A binder at this site had to satisfy two kinds of chemistry at once: nonpolar helical side chains, which favor being covered, and nearby charged groups and exposed backbone, which need polar partners if they lose their water. The target was an Alteromonas protein containing an antitoxin Xre/MbcA/ParS-like toxin-binding domain, and the binder was a nanobody.

Target sequence: MTNAELVELLGISVSTLSRRANAGKLGVGESEKVVRLVQMINAGITLFDGNKEKAMSWLKSPSRGLNGIQPITMISTYAGTSEVLAFIGRLEHGVYC

Starting nanobody: DVQLVESGGGLVHPGGSLRLSCAASGRTSSLNNVGWFRQAPGKDREFVAAINLLIDRTYYADSVQGRFTISRDNDKNSVYLQMNSLKPEDTAVYYCAASNIIGKRLLLEDVNYWGRGTQVTVSS

Backbone model:
Amino acid sequence: MTNAELVELLGISVSTLSRRANAGKLGVGESEKVVRLVQMINAGITLFDGNKEKAMSWLKSPSRGLNGIQPITMISTYAGTSEVLAFIGRLEHGVYC
Amino acid sequence: DVQLVESGGGLVHPGGSLRLSCAASGRTSSLNNVGWFRQAPGKDREFVAAINLLIDRTYYADSVQGRFTISRDNDKNSVYLQMNSLKPEDTAVYYCAASNIIGKRLLLEDVNYWGRGTQVTVSS
């Protein structure tokens, strides 16, 4: 994921993110979003057997299994992130729909 | 409910190519996986390739990896299997298969719908 994509998803500038990370000064909300983003990206990479490009493409595209919503945009809430991770879990483990 | 119709089988020489088609009709919106199994005389039906329609991810048996390519055409509700570098051991009846199961792998026991099959013969 590019720094520009991080800025758009997190709502802060690249230089601000870099300064706050270096100083250990990310706010609670910013830190929680970063954690959710990392969790979702890692789950997506695993789903695509380590192919980061395919994983990111899927995360940024509307998904039939998520009612046409782009998975990456669901990091805005804990509930949205949990829904994406659960869907990935169903894909990994093969359950009836 | 769901009907699957295969086409494109035939006789080819070793090293040749064939493209199989599977046309789906009926309640196709419930399908999550579509793919191909094959059965050689005296052997069990075995997995060949599948595409997961929820994430557009393809899966292949080790024996066909790099030689076969599965693809789909959403407008025609069709799935294709391009078979290149064919070998005599690829000789079999090829069946289109579909499942409403979400998972990454299409297991034989998870198939809900089968086509009638199309014969592929690779012979000198």

All structures and outcomes came from computation, not from experiment. Residues are numbered sequentially along each chain, not by an antibody convention, and every substitution was in the nanobody.

At the start, the binder's CDR1 hydrogen-bonded to the target's Arg64, CDR2 covered a nonpolar patch around the target's Phe48 and Leu91, and CDR3 lay along the target's C-terminal residues.

With phenylalanine in place of Asn100 in CDR3, the first variant came out level with the starting design in predicted binding. Asparagine had only grazed the target's Tyr96, and the aromatic ring found no lasting partner. The backbone hydrogen bond from the binder's Ile102 to the target's Val95 also disappeared. The substitution was not kept.

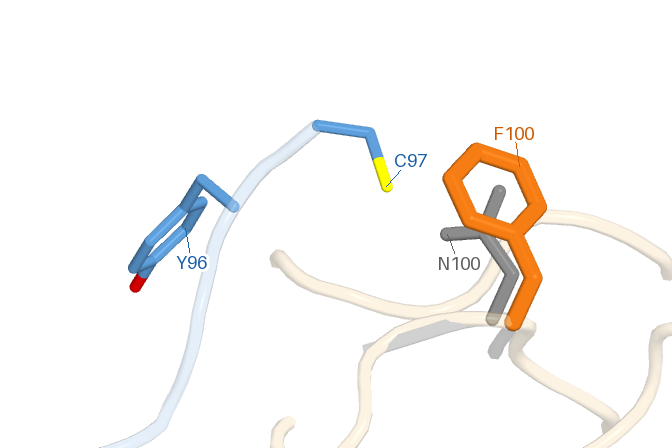
Phenylalanine in place of Asn100 near the target's Tyr96 and Cys97, with the old side chain gray, the new one orange and target residues blue. In every panel, a dashed line is a polar contact in that particular model; the discussion ignores those that don't recur across predictions.

What glycine in place of Asn52 and valine in place of Ile55 together produced was weaker predicted binding. In CDR2, Asn52 had only brushed the target's Leu91, whereas Ile55 had nestled against the target's Leu47, Phe48, Trp58 and Leu91. The variant could not be placed reliably on the target, and this pairing alone could not show which substitution was responsible.

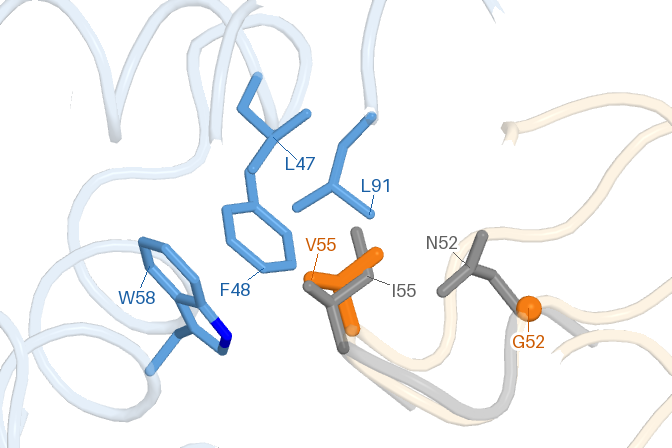
Glycine in place of Asn52 and valine in place of Ile55, with the target's Leu47, Phe48, Trp58 and Leu91.

Introducing valine in place of Ile55 by itself lowered predicted binding, again leaving the docked position uncertain. Valine is one carbon shorter and probably could not fill the nonpolar patch. This substitution was therefore enough to cause a loss without the glycine.

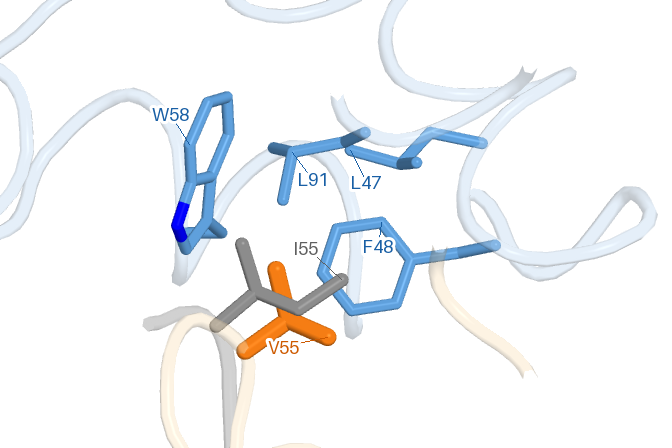
Valine in place of Ile55, with the target's Leu47, Phe48, Trp58 and Leu91.

Carrying glutamine in place of Leu31 and alanine in place of Asn52, the nanobody was predicted to bind more weakly than the starting design. Leu31, in CDR1, had bonded to the target's Arg64 through its backbone, and Asn52 had made little contact. No dependable arrangement of the complex emerged, so the loss could not be traced to either substitution.

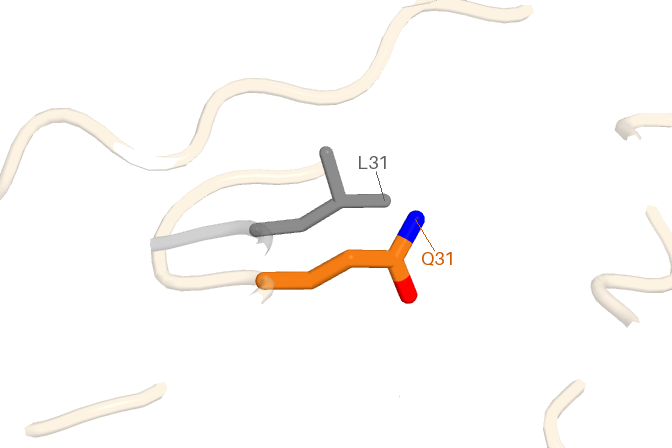
Glutamine in place of Leu31, with no target residue close enough to be drawn.

Given leucine in place of Ile55, the variant was expected to equal the starting design in binding. Leucine covered the same target residues, Leu47, Phe48, Trp58 and Leu91, and the backbone of the binder's Leu54 gained a hydrogen bond to the target's Trp58. Set beside valine, this isomer suggested that nonpolar bulk mattered more than the branching pattern. Isoleucine was retained.

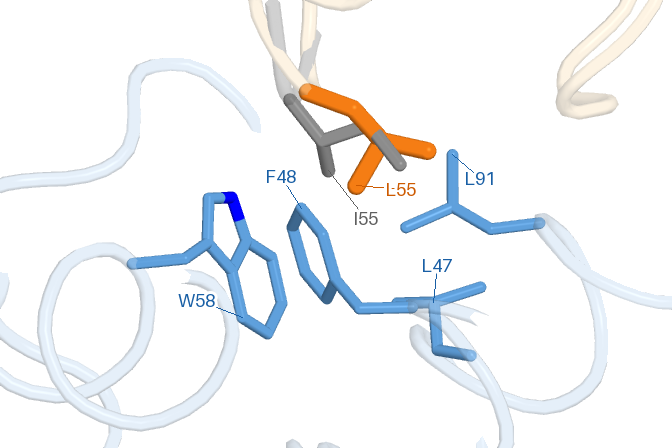
Leucine in place of Ile55, with the target's Leu47, Phe48, Trp58 and Leu91.

Tryptophan in place of Ser29, together with arginine in place of Gly103, left the nanobody a stronger predicted binder. In CDR1, a backbone hydrogen bond from position 29 to the target's Arg64 gave way to a glancing contact. In CDR3, glycine had skimmed the target's Arg90, Leu91, Gly94 and Val95, whereas arginine rested against Gly94. The binder's Ile55 lost contact with the target's Leu91. Neither substitution could take the credit alone, and both were carried forward in the best design so far.

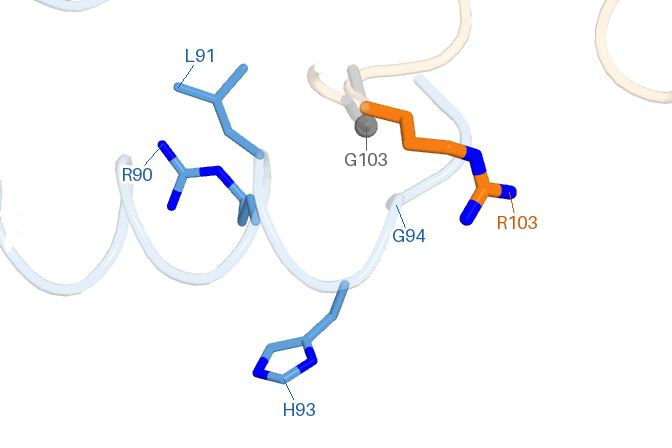
Arginine in place of Gly103, with the target's Arg90, Leu91, His93 and Gly94.

When isoleucine was tested in place of Arg103, it came out behind the best design so far in predicted binding. Both side chains lay against the target's Gly94, so the contacts did not explain the difference. Arginine's reach or polar tip may have suited this loop better than a branched hydrocarbon.

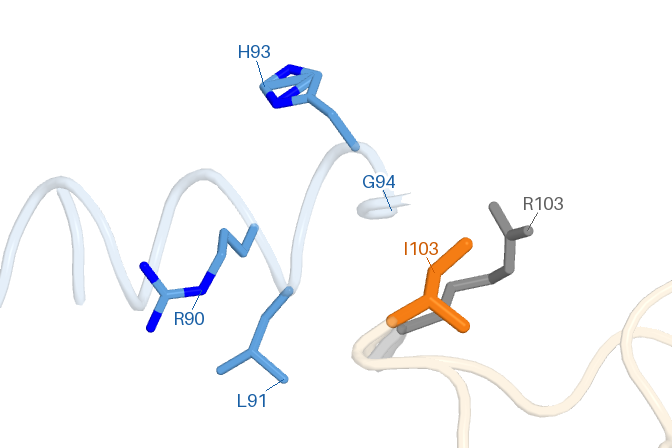
Isoleucine in place of Arg103, with the target's Arg90, Leu91, His93 and Gly94.

What valine in place of Ile101 produced was tighter predicted binding. The smaller CDR3 side chain still leaned on the target's Tyr96, while the binder's Asp110 gained a hydrogen bond to that tyrosine and Ile55 regained the target's Leu91. Removing a carbon may have let the loop settle more closely. This variant became the best design so far.

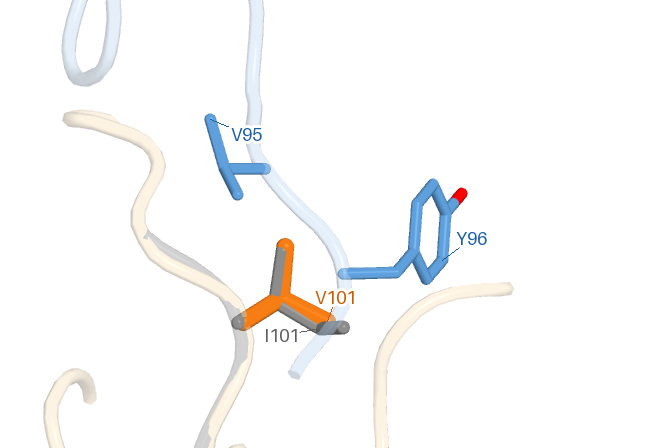
Valine in place of Ile101, with the target's Val95 and Tyr96.

Introducing tryptophan in place of Asp110, also in CDR3, sharply lowered predicted binding. The hydrogen bond to the target's Tyr96 vanished, and the indole made no persistent contact. The binder's Arg57 drew against the target's Asp49, but Val101 left the target's Tyr96, Ile102 lost its backbone bond to Val95, and Ile55 left Leu91. The disturbance had apparently spread along the interface.

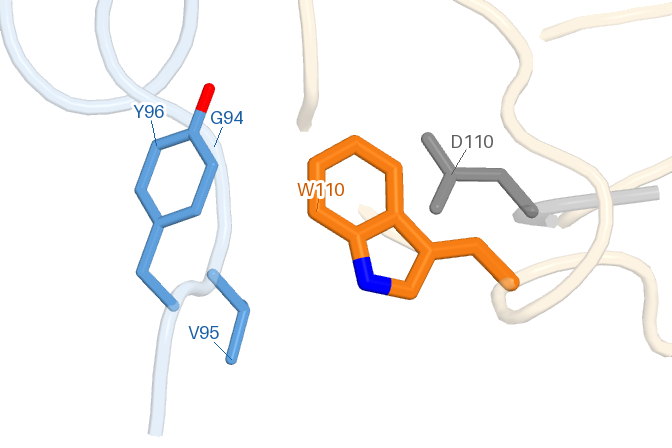
Tryptophan in place of Asp110, with the target's Gly94, Val95 and Tyr96.

Carrying isoleucine in place of Leu53 in CDR2, the nanobody was predicted to be a weaker binder than the best design so far. Each isomer only grazed the target's Arg64, leaving the loss unexplained by contacts.

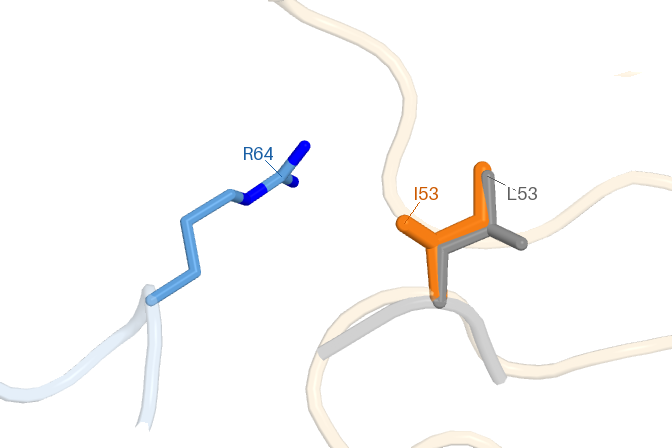
Isoleucine in place of Leu53, with the target's Arg64.

Given glutamine in place of Asp110, the variant was expected to fall far short of the best design so far in binding. Although glutamine can form hydrogen bonds, it did not keep the one to the target's Tyr96, and the binder's Ile55 again left the target's Leu91. Taken with tryptophan, this suggested a need for aspartate's short reach, its charge, or both.

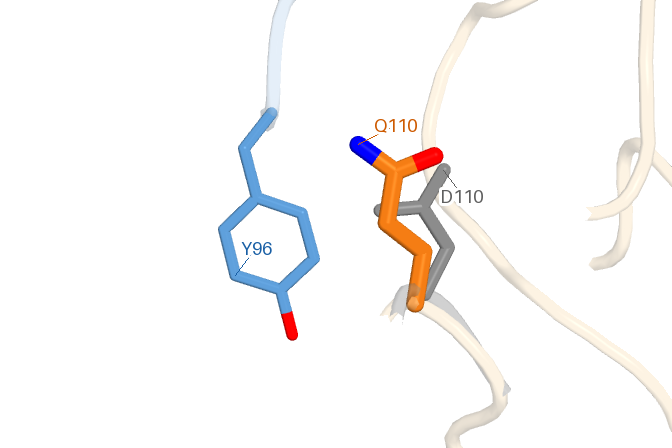
Glutamine in place of Asp110, with the target's Tyr96.

Aspartate in place of Leu54 in CDR2 left the nanobody a much weaker predicted binder. Like leucine, it touched the target's Arg64 and Phe87, and it added a salt bridge to the arginine. However, the binder's Ile55 and Lys104 both stopped packing against the target's Leu91. The ion pair probably could not repay the cost of stripping water from a carboxylate beside an aromatic ring.

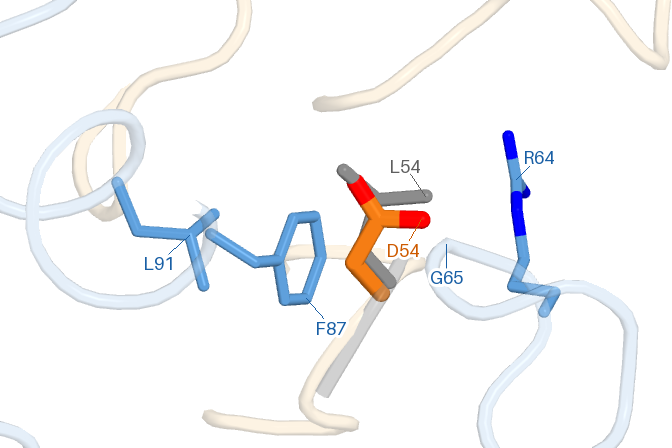
Aspartate in place of Leu54, with the target's Arg64, Gly65, Phe87 and Leu91.

When valine in place of Asn52 was tested with aspartate in place of Asn100, predicted binding came out behind the best design so far. Before and after, these positions only brushed the target's Leu91 and Cys97, respectively. The binder's Lys104 even gained a hydrogen bond to the backbone of the target's Thr46, so the contacts offered no explanation.

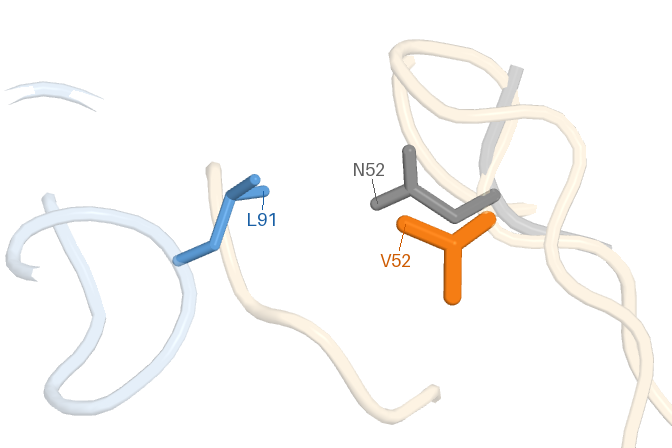
Valine in place of Asn52, with the target's Leu91.

What valine in place of Ile102 produced was weaker predicted binding. This CDR3 position kept its contacts with the target's Arg90 and Leu91 and its backbone bond to Val95, but no longer reached Cys97. Elsewhere, the binder's Arg57 moved against the target's Asp49, and Ile55 left the target's Leu91. Isoleucine's extra carbon seemed to fill useful space.

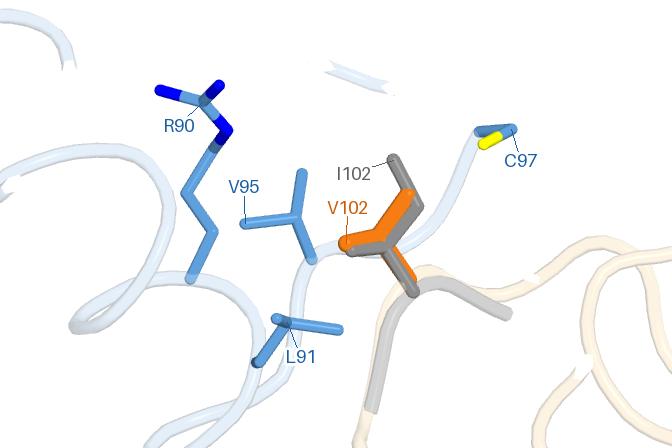
Valine in place of Ile102, with the target's Arg90, Leu91, Val95 and Cys97.

Introducing asparagine in place of Arg57 in CDR2 raised predicted binding. Arginine had formed a salt bridge with the target's Asp49 and a hydrogen bond to the backbone of Leu47. Asparagine gave up both, stayed against the target's Phe48 and hydrogen-bonded to the target's Lys54. Meanwhile, the binder's Lys104 bonded to the target backbone at Thr46 and Leu47, and the binder's Leu54 gained the target's Leu91 as Ile55 lost it. The smaller, neutral side chain may have made room for Lys104. This variant became the best design so far.

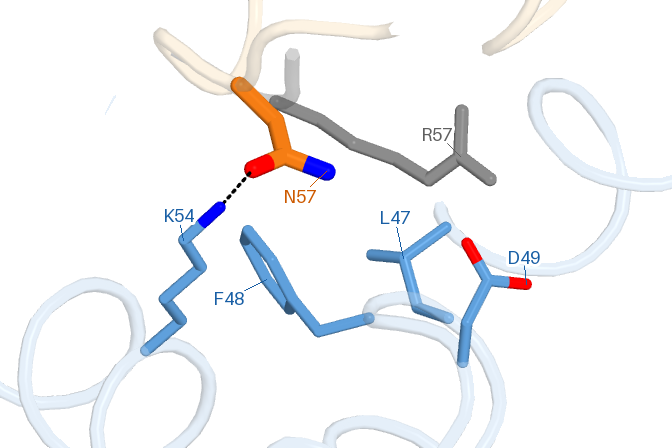
Asparagine in place of Arg57, with the target's Leu47, Phe48, Asp49 and Lys54.

Carrying threonine in place of Arg103, the nanobody was predicted to bind more weakly than the best design so far. Threonine still touched the target's Gly94 but lacked the hydrogen bond that arginine now made to the backbone of His93. The binder's Ile102 gained the target's Phe87 while losing Leu91, Cys97 and its backbone bond to Val95. As with isoleucine, a shorter, branched side chain seemed a poor fit.

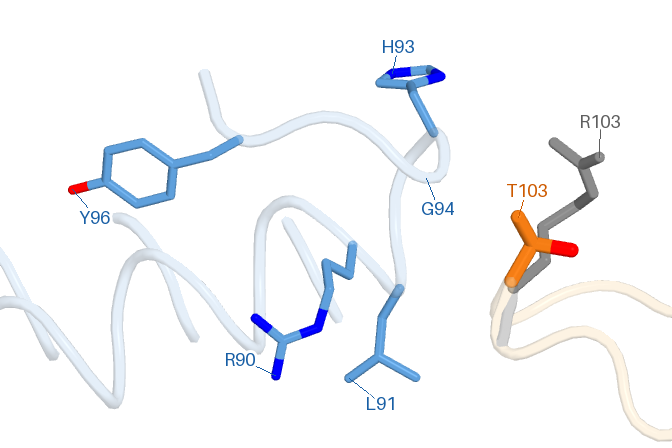
Threonine in place of Arg103, with the target's Arg90, Leu91, His93, Gly94 and Tyr96.

The best design overall thus carried Trp29, Asn57, Val101 and Arg103. It was predicted to bind far better than the starting nanobody, with a confidently modelled interface.

Final nanobody: DVQLVESGGGLVHPGGSLRLSCAASGRTWSLNNVGWFRQAPGKDREFVAAINLLIDNTYYADSVQGRFTISRDNDKNSVYLQMNSLKPEDTAVYYCAASNVIRKRLLLEDVNYWGRGTQVTVSS

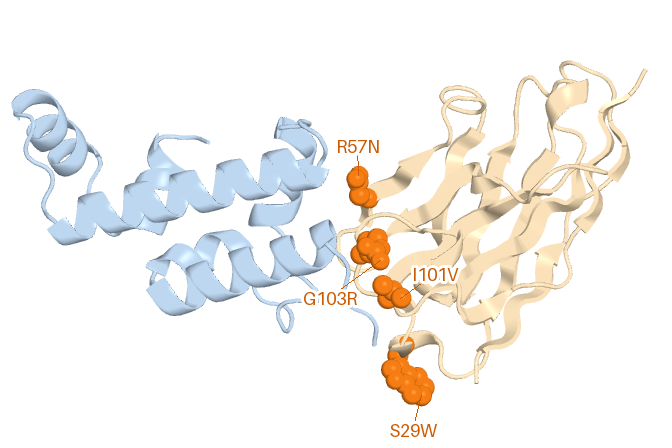
The final complex, with the target pale blue, the binder pale orange and the side chains that differ from the start as orange spheres.

The predictions favored a closely fitted nonpolar center: the binder's Leu54 against the target's Arg64, Phe87 and Leu91; isoleucine or leucine at 55 against the target's Leu47, Phe48 and Trp58; Ile102 reaching the target's Cys97; and the smaller Val101 against the target's Tyr96.

Around that center they favored precisely placed polar groups, with the binder's Asp110 bonding to the target's Tyr96, Arg103 to the target's His93 backbone, and Asn57 to the target's Lys54. The final model also used the unvaried Lys104 and Arg105 to pair with the target's Asp49, with Lys104 reaching the target's Glu92 as well, while CDR1 held the target's Arg64, largely through its backbone.

The predictions disfavored valine at binder positions 55 and 102, isoleucine at 53, shorter branched residues at 103 and, most strongly, aspartate at 54 or tryptophan or glutamine at 110. A salt bridge was no guarantee of better predicted binding, and its value appeared to depend on the packing and hydrogen bonds around it.